# Fitting an antibody to a universal stress protein

How do you grip a surface that mixes oily side chains, acidic helices, exposed strand backbone and a long loop? Covering the hydrophobic parts pays, but each polar group buried along with them needs a partner to replace water. That is the problem posed by this site on a universal stress protein from Lactobacillales.

Target sequence: MNVNYKNILVPIDGSAQADYSFKQAVEIAKRNNAKLHLLYVIDTRNVSMSTEYQPVSLDMVEKVDKVFIDKMLEYAREQGIDAEKTVTNGNPSTLIAEAFPKEYGIDLIVIGATGKGAITRALVGSVSNYVVKNAKCDVLIVREK

Starting antibody Fv: VH: QVQLQESGPGLVKPSETLSLTCTVSGFTVSYFDLHWVRQAPGKGLEWLGVIWADGETQYNTPFTSRLTISVDTSKNQFSLKLSSVTAADTAVYYCARELDFIFSHWGQGTLVTVSS VL: EIVLTQSPDFQSVTPKEKVTITCRASQSVGSFLHWYQQKPDQSPKLLIKHADELQSGIPSRFSGSGSGTDFTLTINSLEAEDAATYYCQQNKYMPYTFGQGTKLEIK

Folding the sequences together gives this model.
């Protein structure tokens, strides 16, 4: 069986689960000599349109990018990984499961079992559940241990 | 591969409605924020407006009464209608997709001339 | 509305020279200032995003710098194919606006 991943997507949302899944994705990328794609989606599904004619604060985008996405990118590159980042607004479920895999040829999605907005004791968060059910590539659900 | 292509009449009479369609491939229109930009001959670029992924629209101030941007998810297209056109609306019209808070991909552009 | 003023409007340049184009915003746009190249009869092409990030596939002779109100696009060693019009664009505030453009021609 030839399972040699070339393009790995790792969604980031600032949660401890996402940090853990990122570390696992880095190790998988090493073993596969794969490119790592970091994606932070600013969820706009329920965001009020009360800001100055835009759905998200661009000051917040700048902080997310500079505060921790760039640090994760540096960590991956220090490990010898070819890595890139995208910070964008939208629906995390459809962007992660469908849009990014189609556009960037993602053959593995590494995602935490739960995310930032986990408010129940669900074993799998709503975004991760959607991704498992709808992605057309391999999905690795990472559990914190 | 992400592609956008504008289509529509190249000639529109004054006072009529300019109508353009952007046909896309490589992505789903309802997942992204989609823009129209124009450029009068020999002039600079002018942003016209956006339809957000959630279906809301925002238009540049001079166009708020004349511009409609809409999406047809069944055809994977989005469109522009500009009513009551004059010669000042003669321009190349571009559709564009936003990703990473920039215009990541542009159509080839289509010239629309407003003349009697 | 944010006005972006580019300088110069036009420049005739010799290949291999360093070219600097400036863009000044009427108020701070943070890092949400982007540079596009447009060749005759073509759509705009993104060169630099977020003030200083080189877009994938763009030659390393292009670079961007600045933040807030004052921004610079630099072409370190001009090539013949760099003859084009260059636009800065801001999207910090609606409406999105473009600079008036800077046309570069080869001597």
């Amino acid at each position: 069986m030839n399972v040699n991943y070339k393009n790995i997507l790792v969604p980031i949302d600032g949660s401890a689960q996402a940090d853990y899944s990122f570390k696992q994705a880095v190790e998988i990328a090493k073993r596969n000599n794969a490119k790592l794609h970091l994606l932070y989606v600013i969820d706009t599904r329920n965001v009020s349109m009360s800001t100055e004619y835009q759905p998200v604060s661009l000051d917040m985008v700048e902080k997310v990018d500079k505060v921790f996405i760039d640090k994760m990118l540096e960590y991956a590159r220090e490990q010898g990984i070819d890595a890139e980042k995208t910070v964008t607004n939208g629906n995390p479920s459809t962007l992660i499961a469908e849009a990014f895999p189609k556009e960037y040829g993602i053959d593995l999605i590494v995602i935490g079992a739960t995310g930032k907005g986990a408010i129940t004791r669900a074993l799998v968060g709503s975004v991760s559940n959607y991704v498992v059910k709808n992605a057309k590539c391999d999905v690795l659900i990472v559990r914190e241990k | 591969q992400v592609q956008l292509q504008e289509s529509g009449p190249g000639l529109v009479k004054p006072s009529e409605t300019l109508s353009l369609t952007c046909t896309v491939s490589g992505f789903t229109v309802s997942y992204f924020d989609l823009h129209w930009v124009r450029q009068a001959p020999g002039k600079g670029l002018e942003w016209l407006g956006v339809i957000w992924a959630d279906g809301e629209t925002q238009y540049n101030t001079p166009f708020t009464s004349r511009l409609t941007i809409s999406v047809d998810t069944s055809k994977n297209q989005f469109s522009l209608k500009l009513s009551s056109v004059t010669a000042a609306d003669t321009a190349v019209y571009y559709c564009a997709r936003e990703l990473d808070f920039i215009f990541s991909h542009w159509g080839q552009g289509t010239l629309v001339t407003v003349s009697s | 509305e944010i006005v972006l003023t580019q300088s110069p409007d036009f420049q005739s340049v010799t290949p291999k020279e360093k070219v600097t184009i400036t863009c000044r915003a009427s108020q701070s746009v943070g890092s949400f200032l982007h540079w596009y190249q447009q060749k005759p009869d073509q759509s705009p092409k993104l060169l630099i995003k977020h003030a200083d990030e080189l877009q994938s596939g763009i030659p390393s002779r292009f670079s961007g710098s600045g933040s807030g109100t004052d921004f610079t696009l630099t072409i370190n060693s001009l090539e013949a194919e760099d003859a084009a019009t260059y636009y800065c664009q801001q999207n910090k505030y609606m409406p999105y606006t473009f600079g008036q453009g800077t046309k570069l021609e080869i001597k």

Nothing here is measured: structures and binding outcomes alike are computed. Each variant is compared with the reference, the best design so far. Numbering runs sequentially along each chain, not by an antibody scheme. Binder residues are marked heavy or light, and all others belong to the target.

## Heavy Q58N and light K92Y

Heavy Gln58 grazes target Gln54, while light Lys92 forms a salt bridge with Asp59. Is binding preserved in this variant?

Prediction: No, it's reduced. Heavy Asn58 only brushes the long loop, and light Tyr92 rests against Leu58. Losing the charge pair may contribute, though neither substitution is isolated.

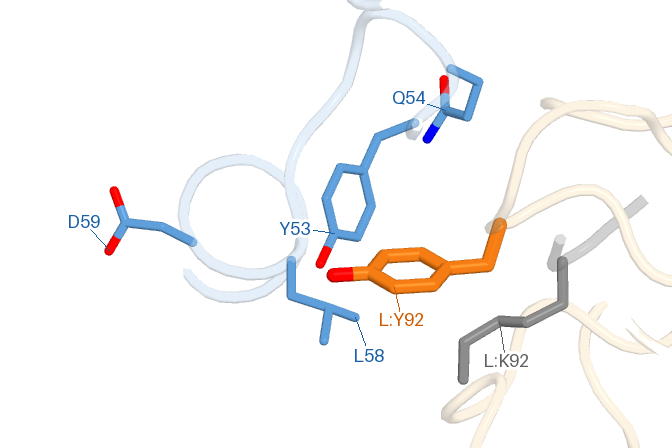
Light K92Y near Leu58 and Asp59, with the old side chain gray, the new one orange and target residues blue. Each close-up shows one of several predicted models, with close polar atoms joined by dashes; some don't hold up in repeat predictions, and the text doesn't count them.

## Heavy W52Q and Q58F

Heavy Trp52 lies against Met49, and heavy Gln58 just reaches Gln54. Is binding diminished?

Prediction: No, it is about the same, and the reference stays. Heavy Gln52 meets Pro55, while heavy Phe58 finds no lasting partner. The large tryptophan ring seems dispensable.

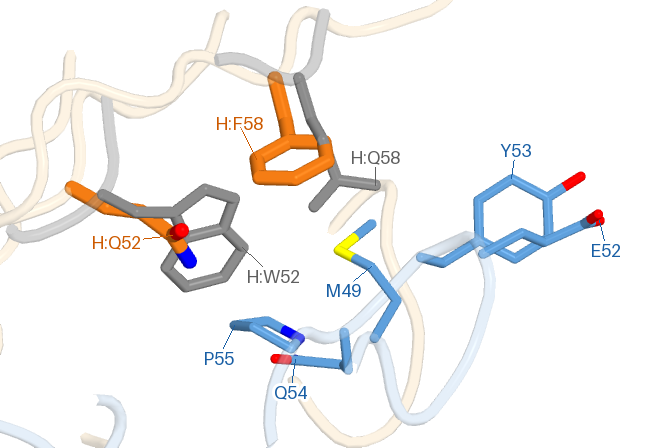
Heavy W52Q and Q58F beside Met49, Gln54 and Pro55.

## Heavy R97K

Heavy Arg97, in CDR-H3, pairs with Glu103. True or false: lysine would cost some binding.

Prediction: True, binding weakens. The salt bridge survives, but heavy Asp100 loses its backbone hydrogen bond to Thr88. Arginine's shape may help position the loop in a way that charge alone cannot.

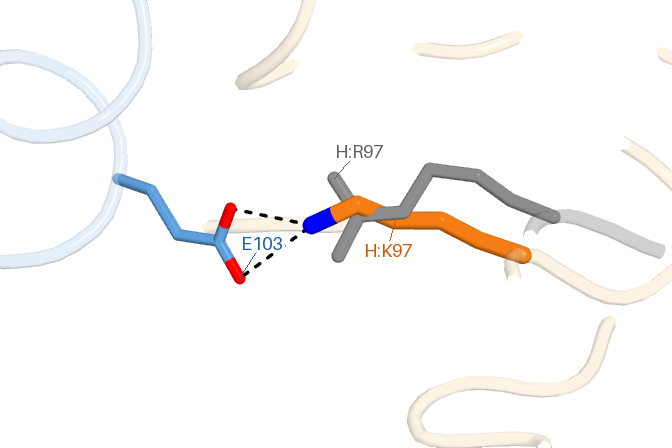
Heavy R97K beside Glu103.

## Heavy Y31F and light F32E

Heavy Tyr31 contacts Thr94 and hydrogen-bonds to Glu98. Light Phe32 covers Leu58, Val61 and Glu62. Is binding preserved?

Prediction: No, it's sharply reduced, and no reliable bound structure emerges. A carboxylate facing hydrophobic side chains and another acid is a plausible cause, although the missing tyrosine hydroxyl could also matter.

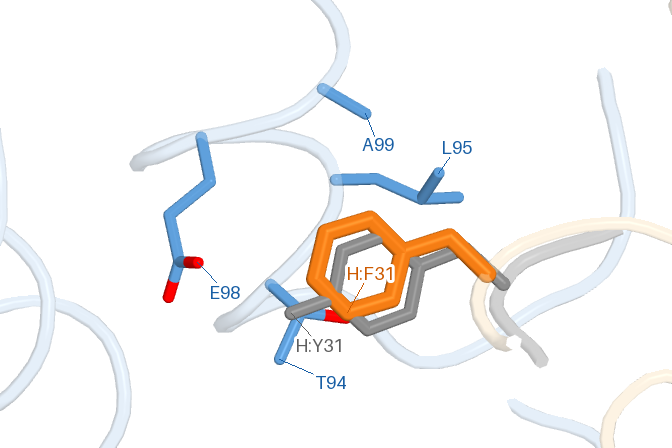
Heavy Y31F near Thr94 and Glu98.

## Heavy G26Q and D100R, light S31K

Heavy Gly26 skims Lys102, and heavy Asp100 touches Thr86 while its backbone bonds to Thr88. Light Ser31 hydrogen-bonds to Glu62. Is binding diminished?

Prediction: Yes, greatly. The complex is too uncertain to read contacts from. All three side chains grow, so crowding is one possibility.

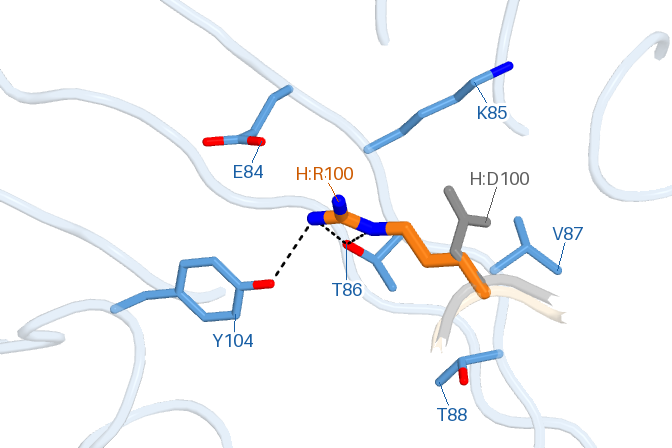
Heavy D100R alongside Thr86, Val87 and Thr88.

## Heavy G26N, W52Y and R97H

Heavy Gly26 lies near Lys102, heavy Trp52 touches Met49, and heavy Arg97 pairs with Glu103. True or false: these substitutions would cost binding.

Prediction: True, and the loss is large, with no dependable placement on the target. Histidine is shorter than arginine and mostly neutral, so it may fail to hold Glu103, but the blame cannot be assigned.

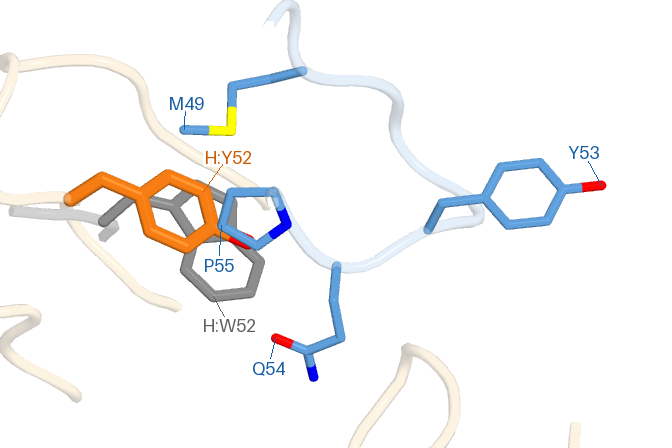
Heavy W52Y near Met49 and Pro55.

## Heavy F101Y and light Y96W

Heavy Phe101 nestles among Ile42, Leu58, Val61, Val87, Thr88 and Asn89. Light Tyr96 grazes Gln54. Is binding preserved?

Prediction: Yes, essentially, and the reference is unchanged. Heavy Tyr101 gives up Ile42 but hydrogen-bonds to Asn89, perhaps an even trade. Light Trp96 remains peripheral.

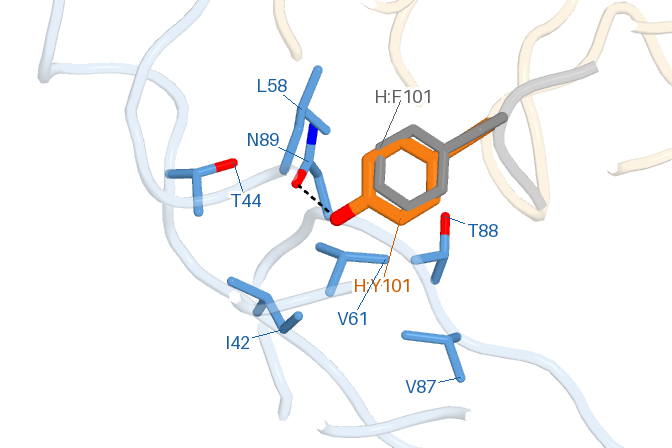
Heavy F101Y among Ile42, Leu58, Val61 and Asn89.

## Heavy D100W

Heavy Asp100 sits against the target strand at Thr86 and Thr88. Is binding diminished with tryptophan here?

Prediction: Yes, severely, and no credible complex forms. The backbone hydrogen bond requires a close approach to the strand, which probably leaves too little room for so large a ring.

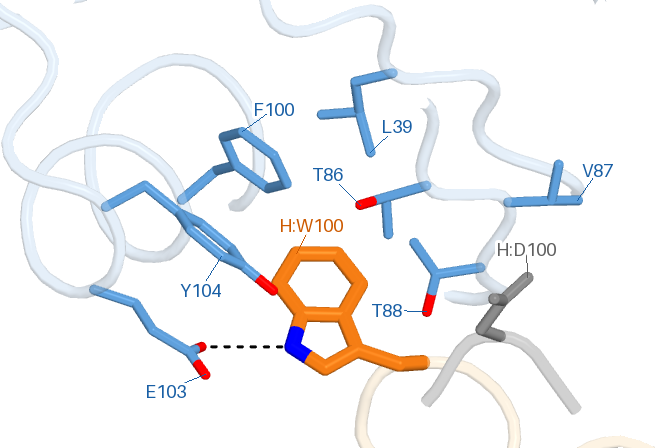
Heavy D100W near Thr86, Thr88 and Tyr104.

## Light E53W and K92R

Light Glu53 pairs with Lys85 but also lies near the like-charged Asp65. Light Lys92 pairs with Asp59. True or false: this variant would lose some binding.

Prediction: True, binding falls. Light Trp53 leans on Leu73 and Lys85, light Arg92 keeps the Asp59 bridge and touches Leu58, and other light residues gain contacts. The lost Lys85 salt bridge may outweigh these additions.

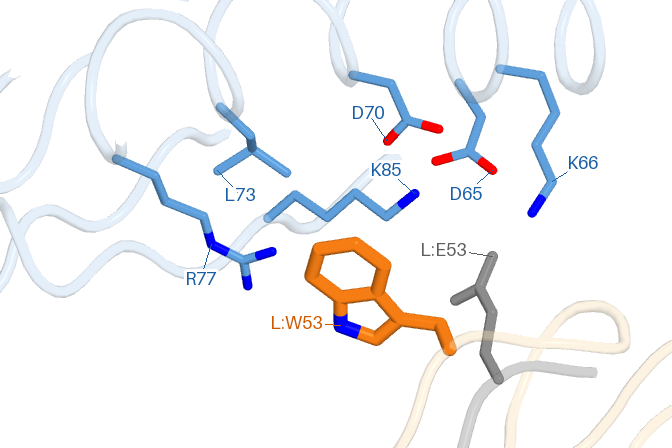
Light E53W near Asp65, Leu73 and Lys85.

## Heavy D33L and L99S

Heavy Asp33 hydrogen-bonds to Asn89, and heavy Leu99 fits against Thr86, Thr88 and target Phe100. Is binding preserved?

Prediction: No, it's greatly reduced, and the bound arrangement is uncertain. One substitution removes a polar partner and the other strips away hydrophobic surface. Either could be responsible.

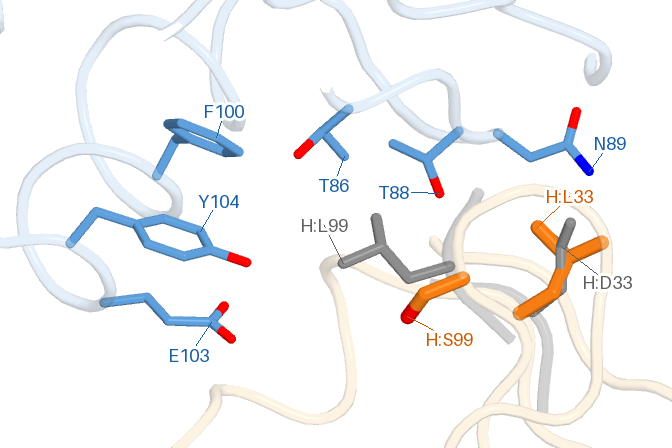
Heavy D33L and L99S near target Thr88, Asn89 and Phe100.

## Heavy W52Y

Heavy Trp52, in CDR-H2, rests on Met49 in the target's long loop. Is binding diminished by tyrosine alone?

Prediction: No, it is enhanced, and this variant becomes the reference. Heavy Tyr52 settles against Pro55. Glutamine also reaches that proline in the earlier pair, without a net gain, so an aromatic face may suit it better. The earlier triple containing W52Y probably suffers from its other substitutions.

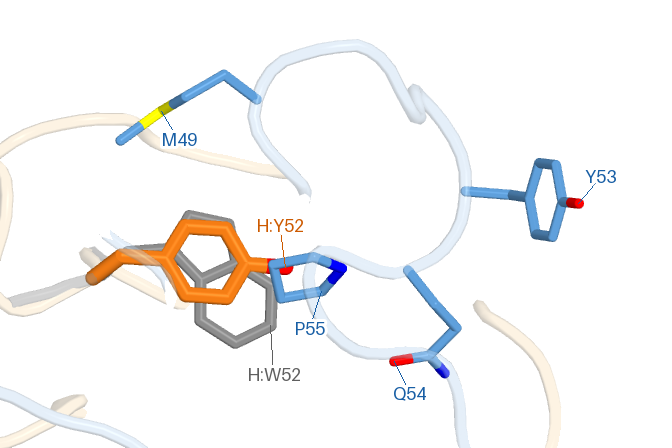
Heavy W52Y with Met49, Tyr53, Gln54 and Pro55.

## Light F32Y, K92Y and Y93S

Light Phe32 covers Leu58, Val61 and Glu62. Light Lys92 now touches Leu58 as well as pairing with Asp59, and light Tyr93 skims Gln54. True or false: replacing all three would cost binding.

Prediction: True, binding drops. Light Tyr32 hydrogen-bonds to the Leu58 backbone and light Tyr92 to Asp59, while light Ser93 has no stable contact. However, the salt bridge disappears, Val61 loses both light residue 32 and heavy Phe101, and heavy Tyr52 leaves Pro55. The new bonds apparently cannot compensate.

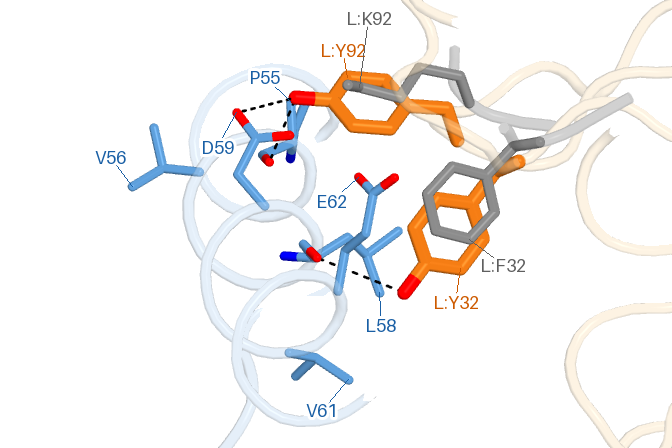
Light F32Y and K92Y around Leu58, Asp59 and Val61.

## Heavy E56Q and D100A

Heavy Glu56 has no consistent partner. Heavy Asp100 touches Thr86 and, in this reference, bonds to the Val87 backbone as well as Thr88. Is binding preserved?

Prediction: Preserved and improved, so both substitutions carry forward. Heavy Gln56 reaches Met49, and heavy Ala100 keeps the backbone bond to Thr88. Light Asp52 and light Glu53 gain salt bridges to Lys66, though heavy Phe101 loses Ile42 and Val87. Shedding two negative charges may help against this acidic site.

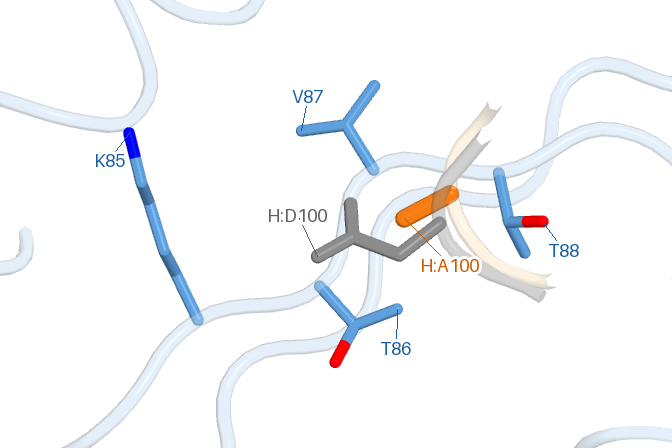
Heavy D100A beside Lys85 through Thr88.

## Light F32K

Light Phe32 spans Leu58, Val61 and Glu62 on a target helix. Is binding diminished with lysine in its place?

Prediction: Yes, diminished. Light Lys32 retains only Leu58 and forms no bridge to Glu62. Light Ser31 loses its hydrogen bond, and CDR-H3 loses some packing. With variants carrying either charge faring worse, this patch appears to prefer a broad, nonpolar ring.

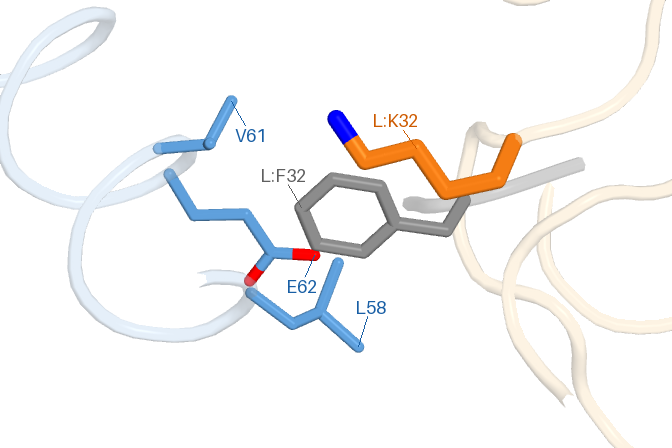
Light F32K facing Leu58, Val61 and Glu62.

## Heavy Y31H and D54N, light K92R

Heavy Tyr31 contacts Thr94 and Glu98, heavy Asp54 has no lasting contact, and light Lys92 engages Leu58 and Asp59. True or false: this variant would give up some binding.

Prediction: False; it gains binding and becomes the reference. Heavy His31 keeps the Glu98 hydrogen bond and adds Ala99, while light Arg92 keeps lysine's partners. Heavy Asn54 touches Arg45 and bonds to the backbone at Thr44 and Val47, and heavy Gln56 now does likewise at Val47 and Met49. Light Asp52 loses Lys66. The amide network is a likely source of the gain, but no substitution can take sole credit.

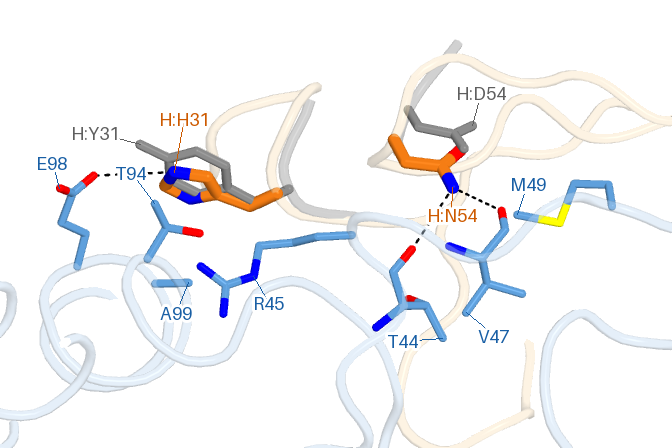
Heavy Y31H and D54N with Thr44, Arg45, Val47 and Glu98.

## Heavy A100S, light S31R and R92Q

Heavy Ala100 bonds through its backbone to Thr88, light Ser31 hydrogen-bonds to Glu62, and light Arg92 engages Leu58 and Asp59. Is binding preserved?

Prediction: Yes, essentially preserved, and the reference stands. Heavy Ser100 adds a bond to the Val87 backbone. Light Arg31 forms a salt bridge with Glu62 as light Gln92 loses the one with Asp59, so the changes may cancel.

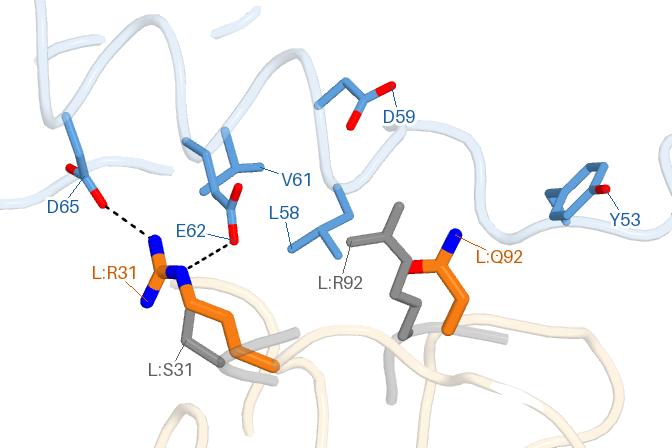
Light S31R and R92Q near Asp59 and Glu62.

## Heavy A53I

Heavy Ala53, in CDR-H2, makes no persistent contact. Is binding diminished with isoleucine?

Prediction: No, it is about level, and the substitution is not kept. Heavy Ile53 reaches Arg45, Gly90 and Asn91, but heavy Asn54 loses its bond to Thr44, possibly offsetting the extra packing.

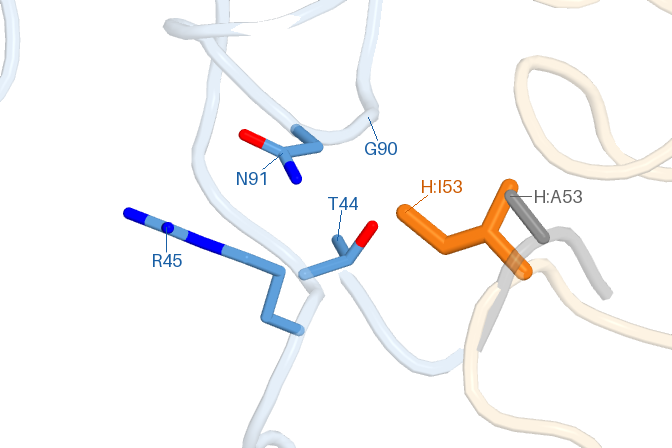
Heavy A53I near Thr44, Arg45, Gly90 and Asn91.

## The resulting design

The best design combines heavy Y31H, W52Y, D54N, E56Q and D100A with light K92R. It is predicted to bind far better than the starting antibody, and its interface is modelled with confidence.

Final sequences: VH: QVQLQESGPGLVKPSETLSLTCTVSGFTVSHFDLHWVRQAPGKGLEWLGVIYANGQTQYNTPFTSRLTISVDTSKNQFSLKLSSVTAADTAVYYCARELAFIFSHWGQGTLVTVSS VL: EIVLTQSPDFQSVTPKEKVTITCRASQSVGSFLHWYQQKPDQSPKLLIKHADELQSGIPSRFSGSGSGTDFTLTINSLEAEDAATYYCQQNRYMPYTFGQGTKLEIK

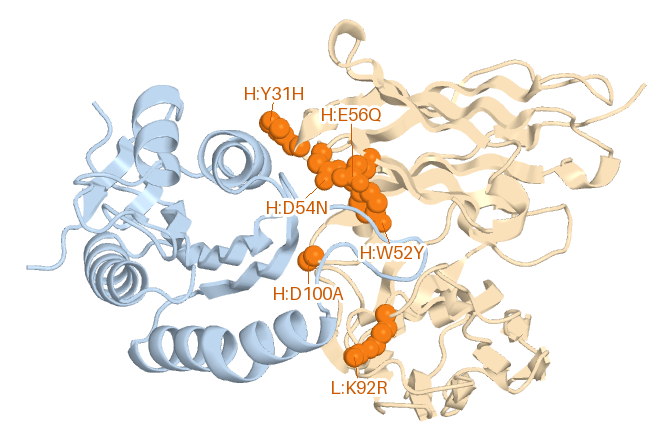
The final complex, with the target pale blue, the binder pale orange and substituted side chains as orange spheres.

## What this target wants

The predictions favor a hydrophobic center: leucine at heavy 99, an aromatic ring at heavy 101 and phenylalanine at light 32, together covering the Thr88 strand and the Leu58 and Val61 patch. Heavy 100 does best small, as alanine or serine, with its backbone bonded to Thr88.

Along the target's long loop, they favor tyrosine at heavy 52, the only gain isolated to one substitution, and neutral amides at heavy 54 and 56 that can bond to backbone. Polar partners complete the interface: heavy His31 for Glu98, heavy Asp33 for Asn89, heavy Arg97 for Glu103, light Glu53 for Lys85, and a positive light-chain residue facing Asp59 or Glu62.

They argue against bulk at heavy 100, charge at light 32 and even a conservative replacement of heavy Arg97. More tentatively, they discourage trading salt bridges for aromatic contacts, since touching more of the target does not by itself improve predicted binding.